# Editing a minibinder against the ribonuclease P protein component

The target was the ribonuclease P protein component from Acidobacteriota, or possibly one domain of it.

Target sequence: MRPDPRLRKRSEFQLVYNRGMRVPGRFVVLFGLAHTGGACRLGITVSRKVGTAVVRNRARRRIRELFRRQPATSLFAGDVVVNARRACAGVRWSELEQDFTQCLARLVTKAARDASQSGC

Starting minibinder: QSLNLDPEALRRMSIPELRRNQPESVELYIELARRAGLSEEDTEAGASAVRNIQEREIRRKAAQ

The two are predicted to dock like this:
């Protein structure tokens, strides 16, 4: 049980937003900022426009669960911010999970290809 | 199923490095890609990229 899988500081979130790869999905948007060392860390953002505090907290719980259940998150060496879209809290779990899986695959694939090219 | 790496490089790697560079990472990628619905072509291309990075990291650390 490793503590500290989470981004905490605003500056860390901002850096990922400004410099990371953006991978939009139907119910989430992933931002990934590759860096050396360390395990993948997770940040979660939910705009107030998404809904009430109850709705927003549900979206956060669902995203944490997606991240926890997907061992392939370890394939991205860097920080990931997941932004919840309006439907994230209420969409069927299978649809949310598939959307997340597709976004993560794209993020990991691009990071691996970029790193492979820079190593030449 | 195991990654076919240079035996000398493997002997020089630390335990954490060995864990990060095990074939399980490529298998994890392939499973992720297939669940995501990537074509077999895209899955293979991505798996190759993951494999190349892992092999390069193993060789670089072994040379230190």
């Amino acid at each position: 049980m490793r503590p500290d899988p989470r981004l905490r500081k605003r500056s860390e979130f901002q850096l990922v937003y400004n410099r990371g790869m953006r991978v939009p999905g139907r119910f989430v948007v992933l931002f990934g900022l590759a860096h050396t060392g360390g395990a993948c860390r997770l940040g979660i953002t939910v705009s107030r426009k998404v809904g009430t505090a109850v709705v927003r907290n549900r979206a956060r719980r669902r995203i944490r669960e997606l991240f926890r259940r997907q061992p392939a998150t370890s394939l991205f060496a860097g920080d990931v911010v997941v932004n919840a879209r309006r439907a994230c809290a209420g969409v069927r779990w299978s649809e949310l999970e598939q959307d997340f899986t597709q976004c993560l695959a794209r993020l990991v694939t691009k990071a691996a290809r970029d790193a492979s090219q820079s190593g030449c | 199923q195991s990654l076919n790496l240079d035996p000398e490089a493997l002997r020089r790697m630390s335990i954490p490095e060995l864990r990060r560079n095990q074939p399980e990472s490529v298998e994890l990628y392939i499973e992720l890609a297939r669940r995501a619905g990537l074509s077999e072509e895209d899955t293979e291309a991505g798996a190759s990229a993951v494999r190349n990075i892992q092999e390069r990291e193993i060789r670089r650390k072994a040379a230190q």

All structures and effects described here come from prediction, not measurement, and real binding may differ.

## 1. L3V and S48A

The first mutant shortened binder loop residue L3 and removed the hydroxyl from S48 in helix 3. Neither had steady contact with the target. Given these edits, the model expected greatly diminished binding. It could not place the mutant reliably, a result the contacts did not explain. The starting design was kept.

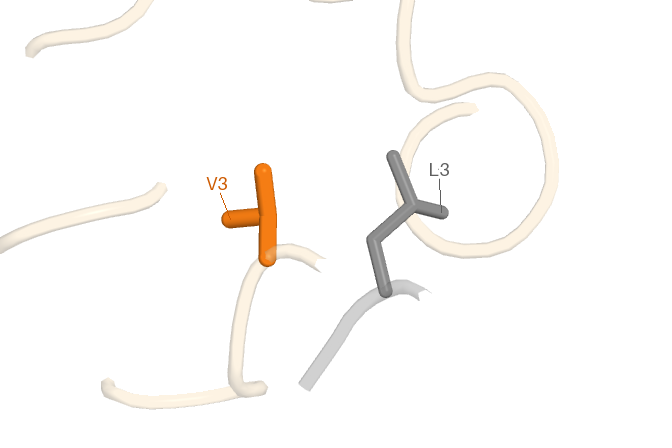
L3V, with no target residue close enough to draw; close-ups show old side chains in gray, new ones in orange and target residues in blue. Only one of the repeated predictions is pictured each time, with dashes for its possible hydrogen bonds; the text follows the consensus of the predictions, so the two can differ.

## 2. A36G and R56K

Binder A36, in helix 2, lay against target T101 and Q102 and made a backbone hydrogen bond to Q102. R56, in helix 3, hydrogen-bonded to the backbone of target A115 and S116 and touched G119. On this prediction, the pair would make binding much weaker. No dependable pose emerged. Glycine loosens helices and lysine offers fewer hydrogen bonds than arginine, but neither edit could be singled out.

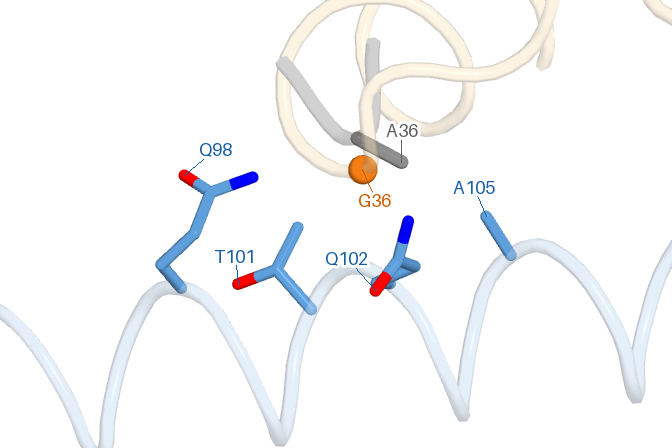
A36G beside target Q98, T101, Q102 and A105.

## 3. R35M and R60F

Binder R35, in helix 2, formed a salt bridge with target E97 and a backbone hydrogen bond to Q98. R60, in helix 3, had no lasting contact. After these edits, the binder was predicted to hold on far more loosely than the starting design. Its position became uncertain. Methionine cannot form a salt bridge, which was one plausible cause, though R60F may have contributed.

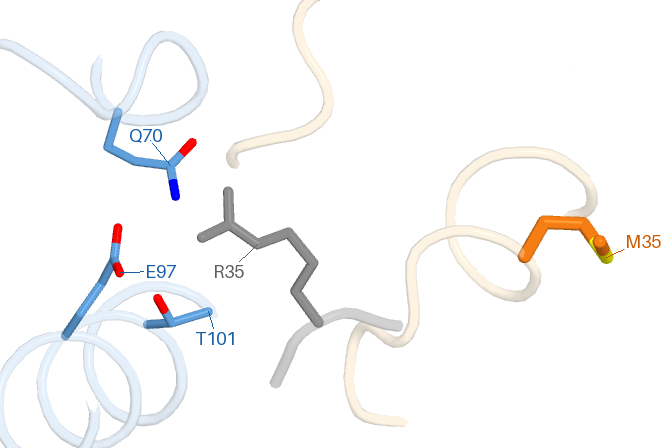
R35M, laid onto the earlier pose, with target Q70, E97 and T101.

## 4. L28Q and A36G

Binder L28, in helix 2, rested on target P71 and L75, while A36 met T101 and Q102. The computed consequence of these edits was severely weakened binding. The model settled on no clear arrangement. A polar glutamine probably suited the nonpolar proline and leucine poorly, although its effect could not be separated from the glycine's.

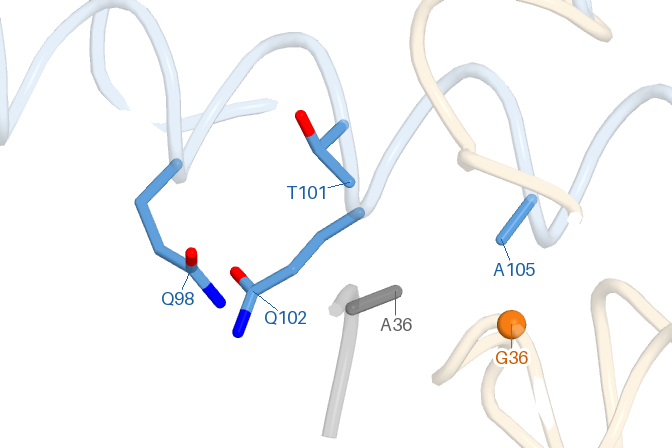
A36G, laid onto the earlier pose, near target Q98, T101, Q102 and A105.

## 5. L32H and A36N

Binder L32, in helix 2, nestled among target A72, L104, A105 and V108, one turn from A36 and its contacts with T101 and Q102. With both edits in place, the target was predicted to be engaged far worse than by the starting design. The complex could not be modelled with confidence. Histidine may have been too polar for this hydrophobic patch, and asparagine too large for the alanine's place.

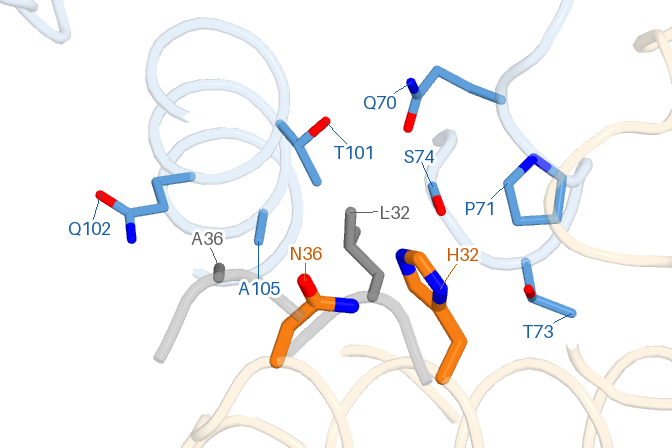
L32H and A36N, with target residues including P71, T101, Q102 and A105.

## 6. E40R and I53F

Both edits fell in binder helix 3, where E40 had no steady contact and I53 lay against target A112, A115 and S116. Given the two edits, the model expected sharply diminished binding. It found no trustworthy pose. The aromatic ring may have fitted badly against these small residues, or the charge reversal may have disturbed the binder.

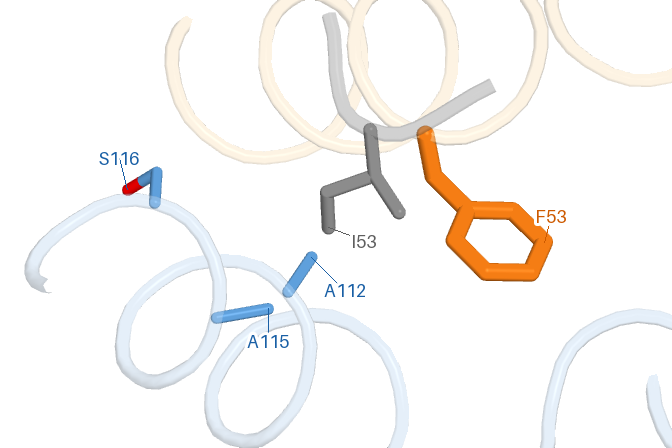
I53F opposite target A112, A115 and S116.

## 7. A36G and Q54I

This mutant removed the methyl group of binder A36, which met target T101 and Q102, and replaced Q54, a helix 3 residue without steady target contact. On this prediction, the edits would make binding much stronger. The mutant became the best design so far, and both edits were carried forward.

G36 only grazed target Q98, T101, Q102 and A105, and I54 still made no steady contact. The pose shifted, however, and the binder's N-terminal loop joined the interface: L5 met target L75, while D6 touched target T36 and hydrogen-bonded to the backbone of G37. Losing the methyl may have let the binder settle differently. Yet A36G had also appeared in two poorly scoring mutants, so its effect seemed to depend on the accompanying edit.

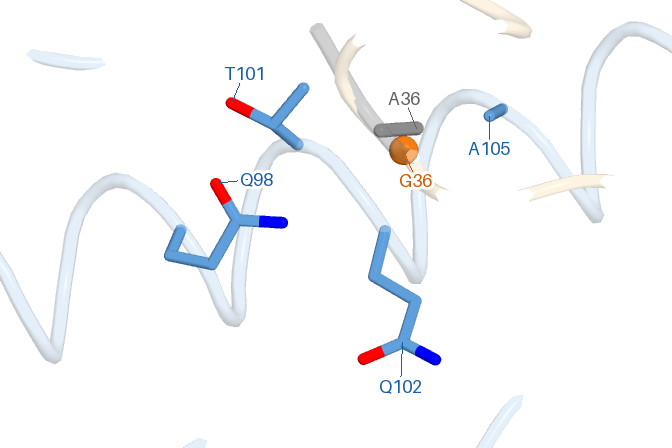
A36G facing target Q98, T101, Q102 and A105.

## 8. L32K and A33K

In binder helix 2, L32 occupied the patch of target A72, L104, A105 and V108, and A33 just reached A105. After the two lysines went in, the binder was predicted to hold the target far more loosely than the best design so far. No reliable pose remained. Burying charge against a nonpolar surface is costly, which probably counted against this pair.

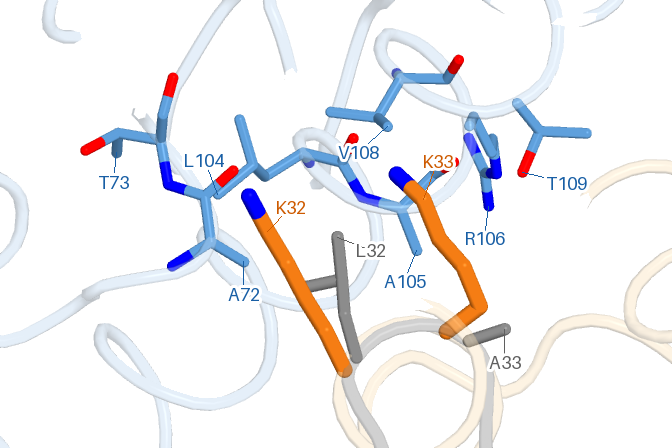
L32K and A33K, laid onto the earlier pose, with target residues including A72, L104, A105 and V108.

## 9. L32W and R56M

Binder L32 contacted the same hydrophobic patch, and R56 hydrogen-bonded to the backbone of target A115 and S116. The predicted consequence of replacing both was greatly weakened binding. The model could not position the binder with any certainty. Tryptophan is hydrophobic but may have been too bulky for the leucine's place. Methionine also lacked arginine's hydrogen-bond donors, so the cause stayed ambiguous.

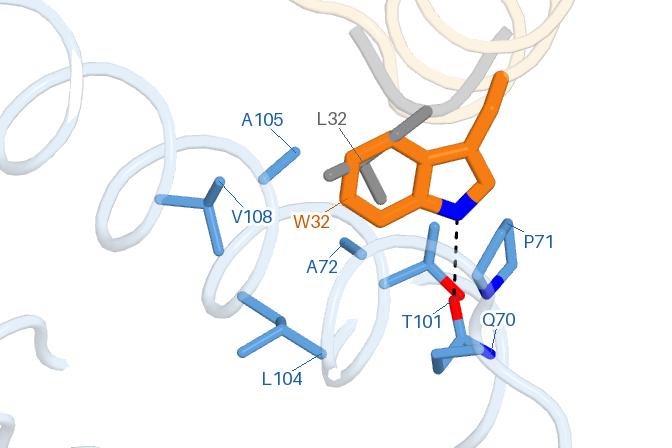
L32W among target residues including A72, L104, A105 and V108.

## 10. D6N and I53M

Binder loop residue D6 touched target T36 and hydrogen-bonded to the backbone of G37 and G38. I53 lay along target A112, A115 and S116. With these edits in place, predicted engagement of the target was far worse than for the best design so far.

N6 still touched T36 but lost the hydrogen bonds, and M53 no longer reached S116. Binder G36 and L38 gained contacts with target Q102, and Y29 with A105. Meanwhile, binder P7, Y29 and L32 lost target T36, T109 and V108, respectively. Aspartate's charged carboxylate may have gripped the target backbone better than an amide could, though the methionine could also have displaced the binder.

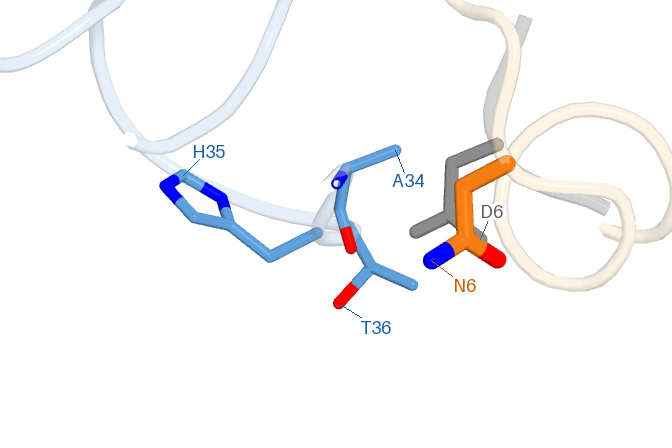
D6N, with the old binder laid onto the new pose, beside target A34, H35 and T36.

## 11. N4S and Q22R

Binder loop residue N4 brushed target A39, S74 and A77, while Q22 in helix 2 had no steady contact. Given these edits, the model expected improved binding. Both were carried forward in the new best design so far.

S4 lightly touched only target S74, and R22 made no steady contact, but binder L3 gained a backbone hydrogen bond to S74. The smaller serine may have let the loop lie closer, although an indirect effect of R22 could not be excluded.

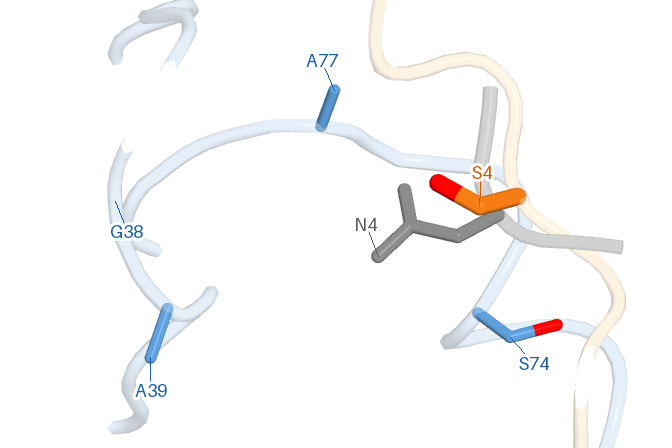
N4S near target G38, A39, S74 and A77.

## 12. Y29L and R56H

Binder Y29, in helix 2, leaned on target V108 and T109 and hydrogen-bonded to T109. R56 bonded to the backbone of target A115 and S116 and touched G119. On this prediction, the edits would leave binding about the same, and they were not kept.

L29 only skimmed target L75, V108 and T109, and H56 scarcely reached G119, while binder A45 gained contact with target R113. That contact may have compensated in part. Neither original residue's hydrogen bonds appeared indispensable, which cautioned against blaming the earlier losses on removing R56 alone.

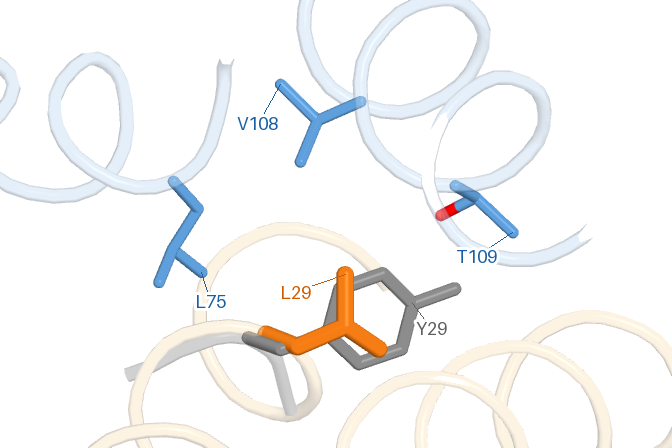
Y29L beside target L75, V108 and T109.

## 13. L3F and G36D

Binder L3 made a backbone hydrogen bond to target S74, and G36 sat lightly against target Q98, T101, Q102 and A105. After these edits, the binder's modelled hold was far looser than that of the best design so far. Its placement was unreliable. Aspartate may have forced bulk and charge into a tight space, though the larger ring at position 3 could also have interfered.

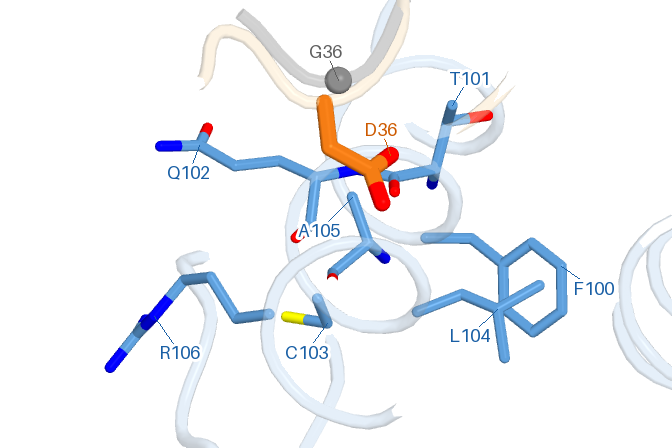
G36D, laid onto the earlier pose, with target residues including T101, Q102 and A105.

## 14. L28R and I53Q

Binder L28 covered target P71, A72 and L75, and I53 met target A112, A115 and S116. The expected consequence of these polar replacements was much weakened binding.

R28 retained only L75. Q53 kept A112 and A115 and made a backbone hydrogen bond to S116. The interface rearranged much as in mutant 10, with the same gains at target Q102 and A105 and losses at V108 and T109, and binder E8 lost target G37. Both mutants replaced I53, hinting that it helped seat the binder, while arginine probably matched the nonpolar P71 patch poorly.

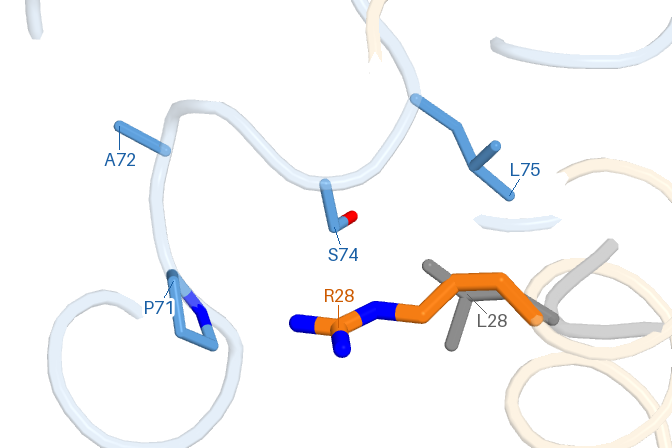
L28R with target P71, A72, S74 and L75.

## 15. G36N and L38N

Binder G36 made slight contact around target T101 and Q102, and L38, in the following loop, rested on target A105 and T109. With two asparagines in place, the model had the target engaged far worse than by the best design so far. No convincing pose was found. Crowding at position 36, loss of the leucine's nonpolar contact, or both may have been responsible.

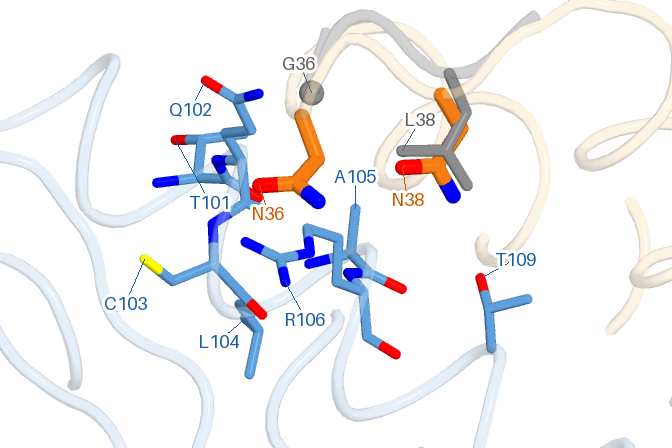
G36N and L38N, laid onto the earlier pose, with target residues including T101, Q102, A105 and T109.

## 16. L3A and Y29F

Binder L3 bonded through its backbone to target S74, and Y29 contacted target V108 and T109, with a hydrogen bond to the latter. Given these edits, the model expected diminished binding, and they were not kept.

A3 preserved the backbone bond. F29 kept both contacts but, having no hydroxyl, lost the hydrogen bond. Mutant 12 had lost that bond without a predicted penalty, so it was an incomplete explanation, and shortening L3 may have mattered.

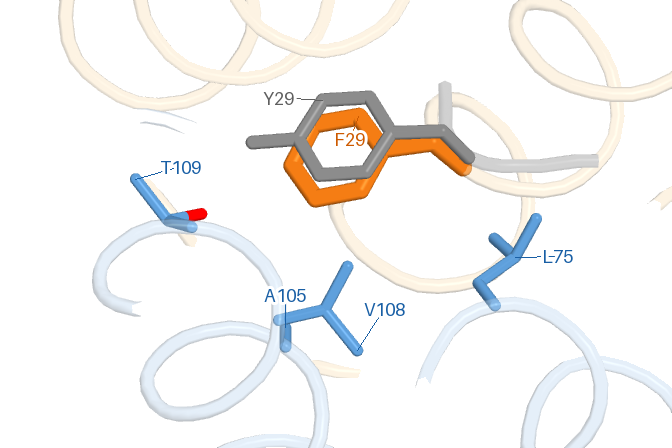
Y29F beside target L75, A105, V108 and T109.

## What the predictions favor against this target

The best design overall was mutant 11, carrying N4S, Q22R, A36G and Q54I. It had a confidently modelled interface and was predicted to bind far better than the starting design.

Final sequence: QSLSLDPEALRRMSIPELRRNRPESVELYIELARRGGLSEEDTEAGASAVRNIIEREIRRKAAQ

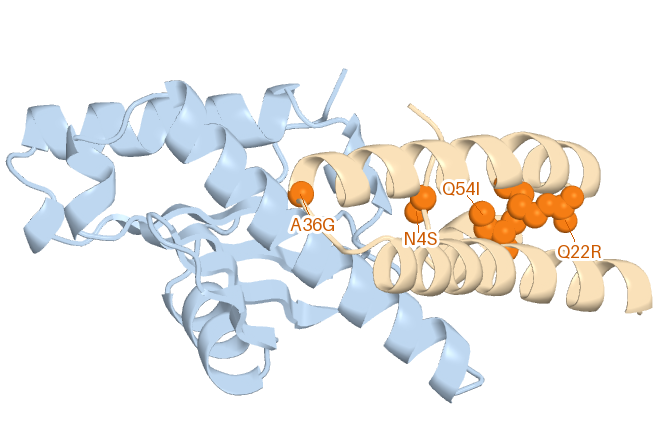
The final complex, with the target in pale blue, the binder in pale orange and side chains that differ from the start as orange spheres.

Every mutant carried two edits, so preferences at single positions remain inferences. The predictions favored medium-sized aliphatic side chains at the core of the interface: binder L28 on target P71, A72 and L75; L32 on A72, L104, A105 and V108; L38 on A105 and T109; and I53 on A112, A115 and S116. Binder A49 added a small nonpolar contact with target A112 and R113.

Around that core, they favored a positive charge at binder position 35 for target E97, and an aspartate at position 6 for the target loop around T36 and G37. The binder's N-terminal region also contributed through L5 on target L75, the L3 backbone at target S74, and P7 and E8 on target T36 and G37. Binder Y29 and R56 supplied hydrogen bonds, but could be exchanged together for leucine and histidine with little predicted change.

Binder position 36 appeared to need very little bulk, with glycine favored alongside I54. The predictions argued against asparagine or aspartate there, against polar or charged replacements for the core hydrophobic residues, and against large aromatic rings at positions 32 and 53.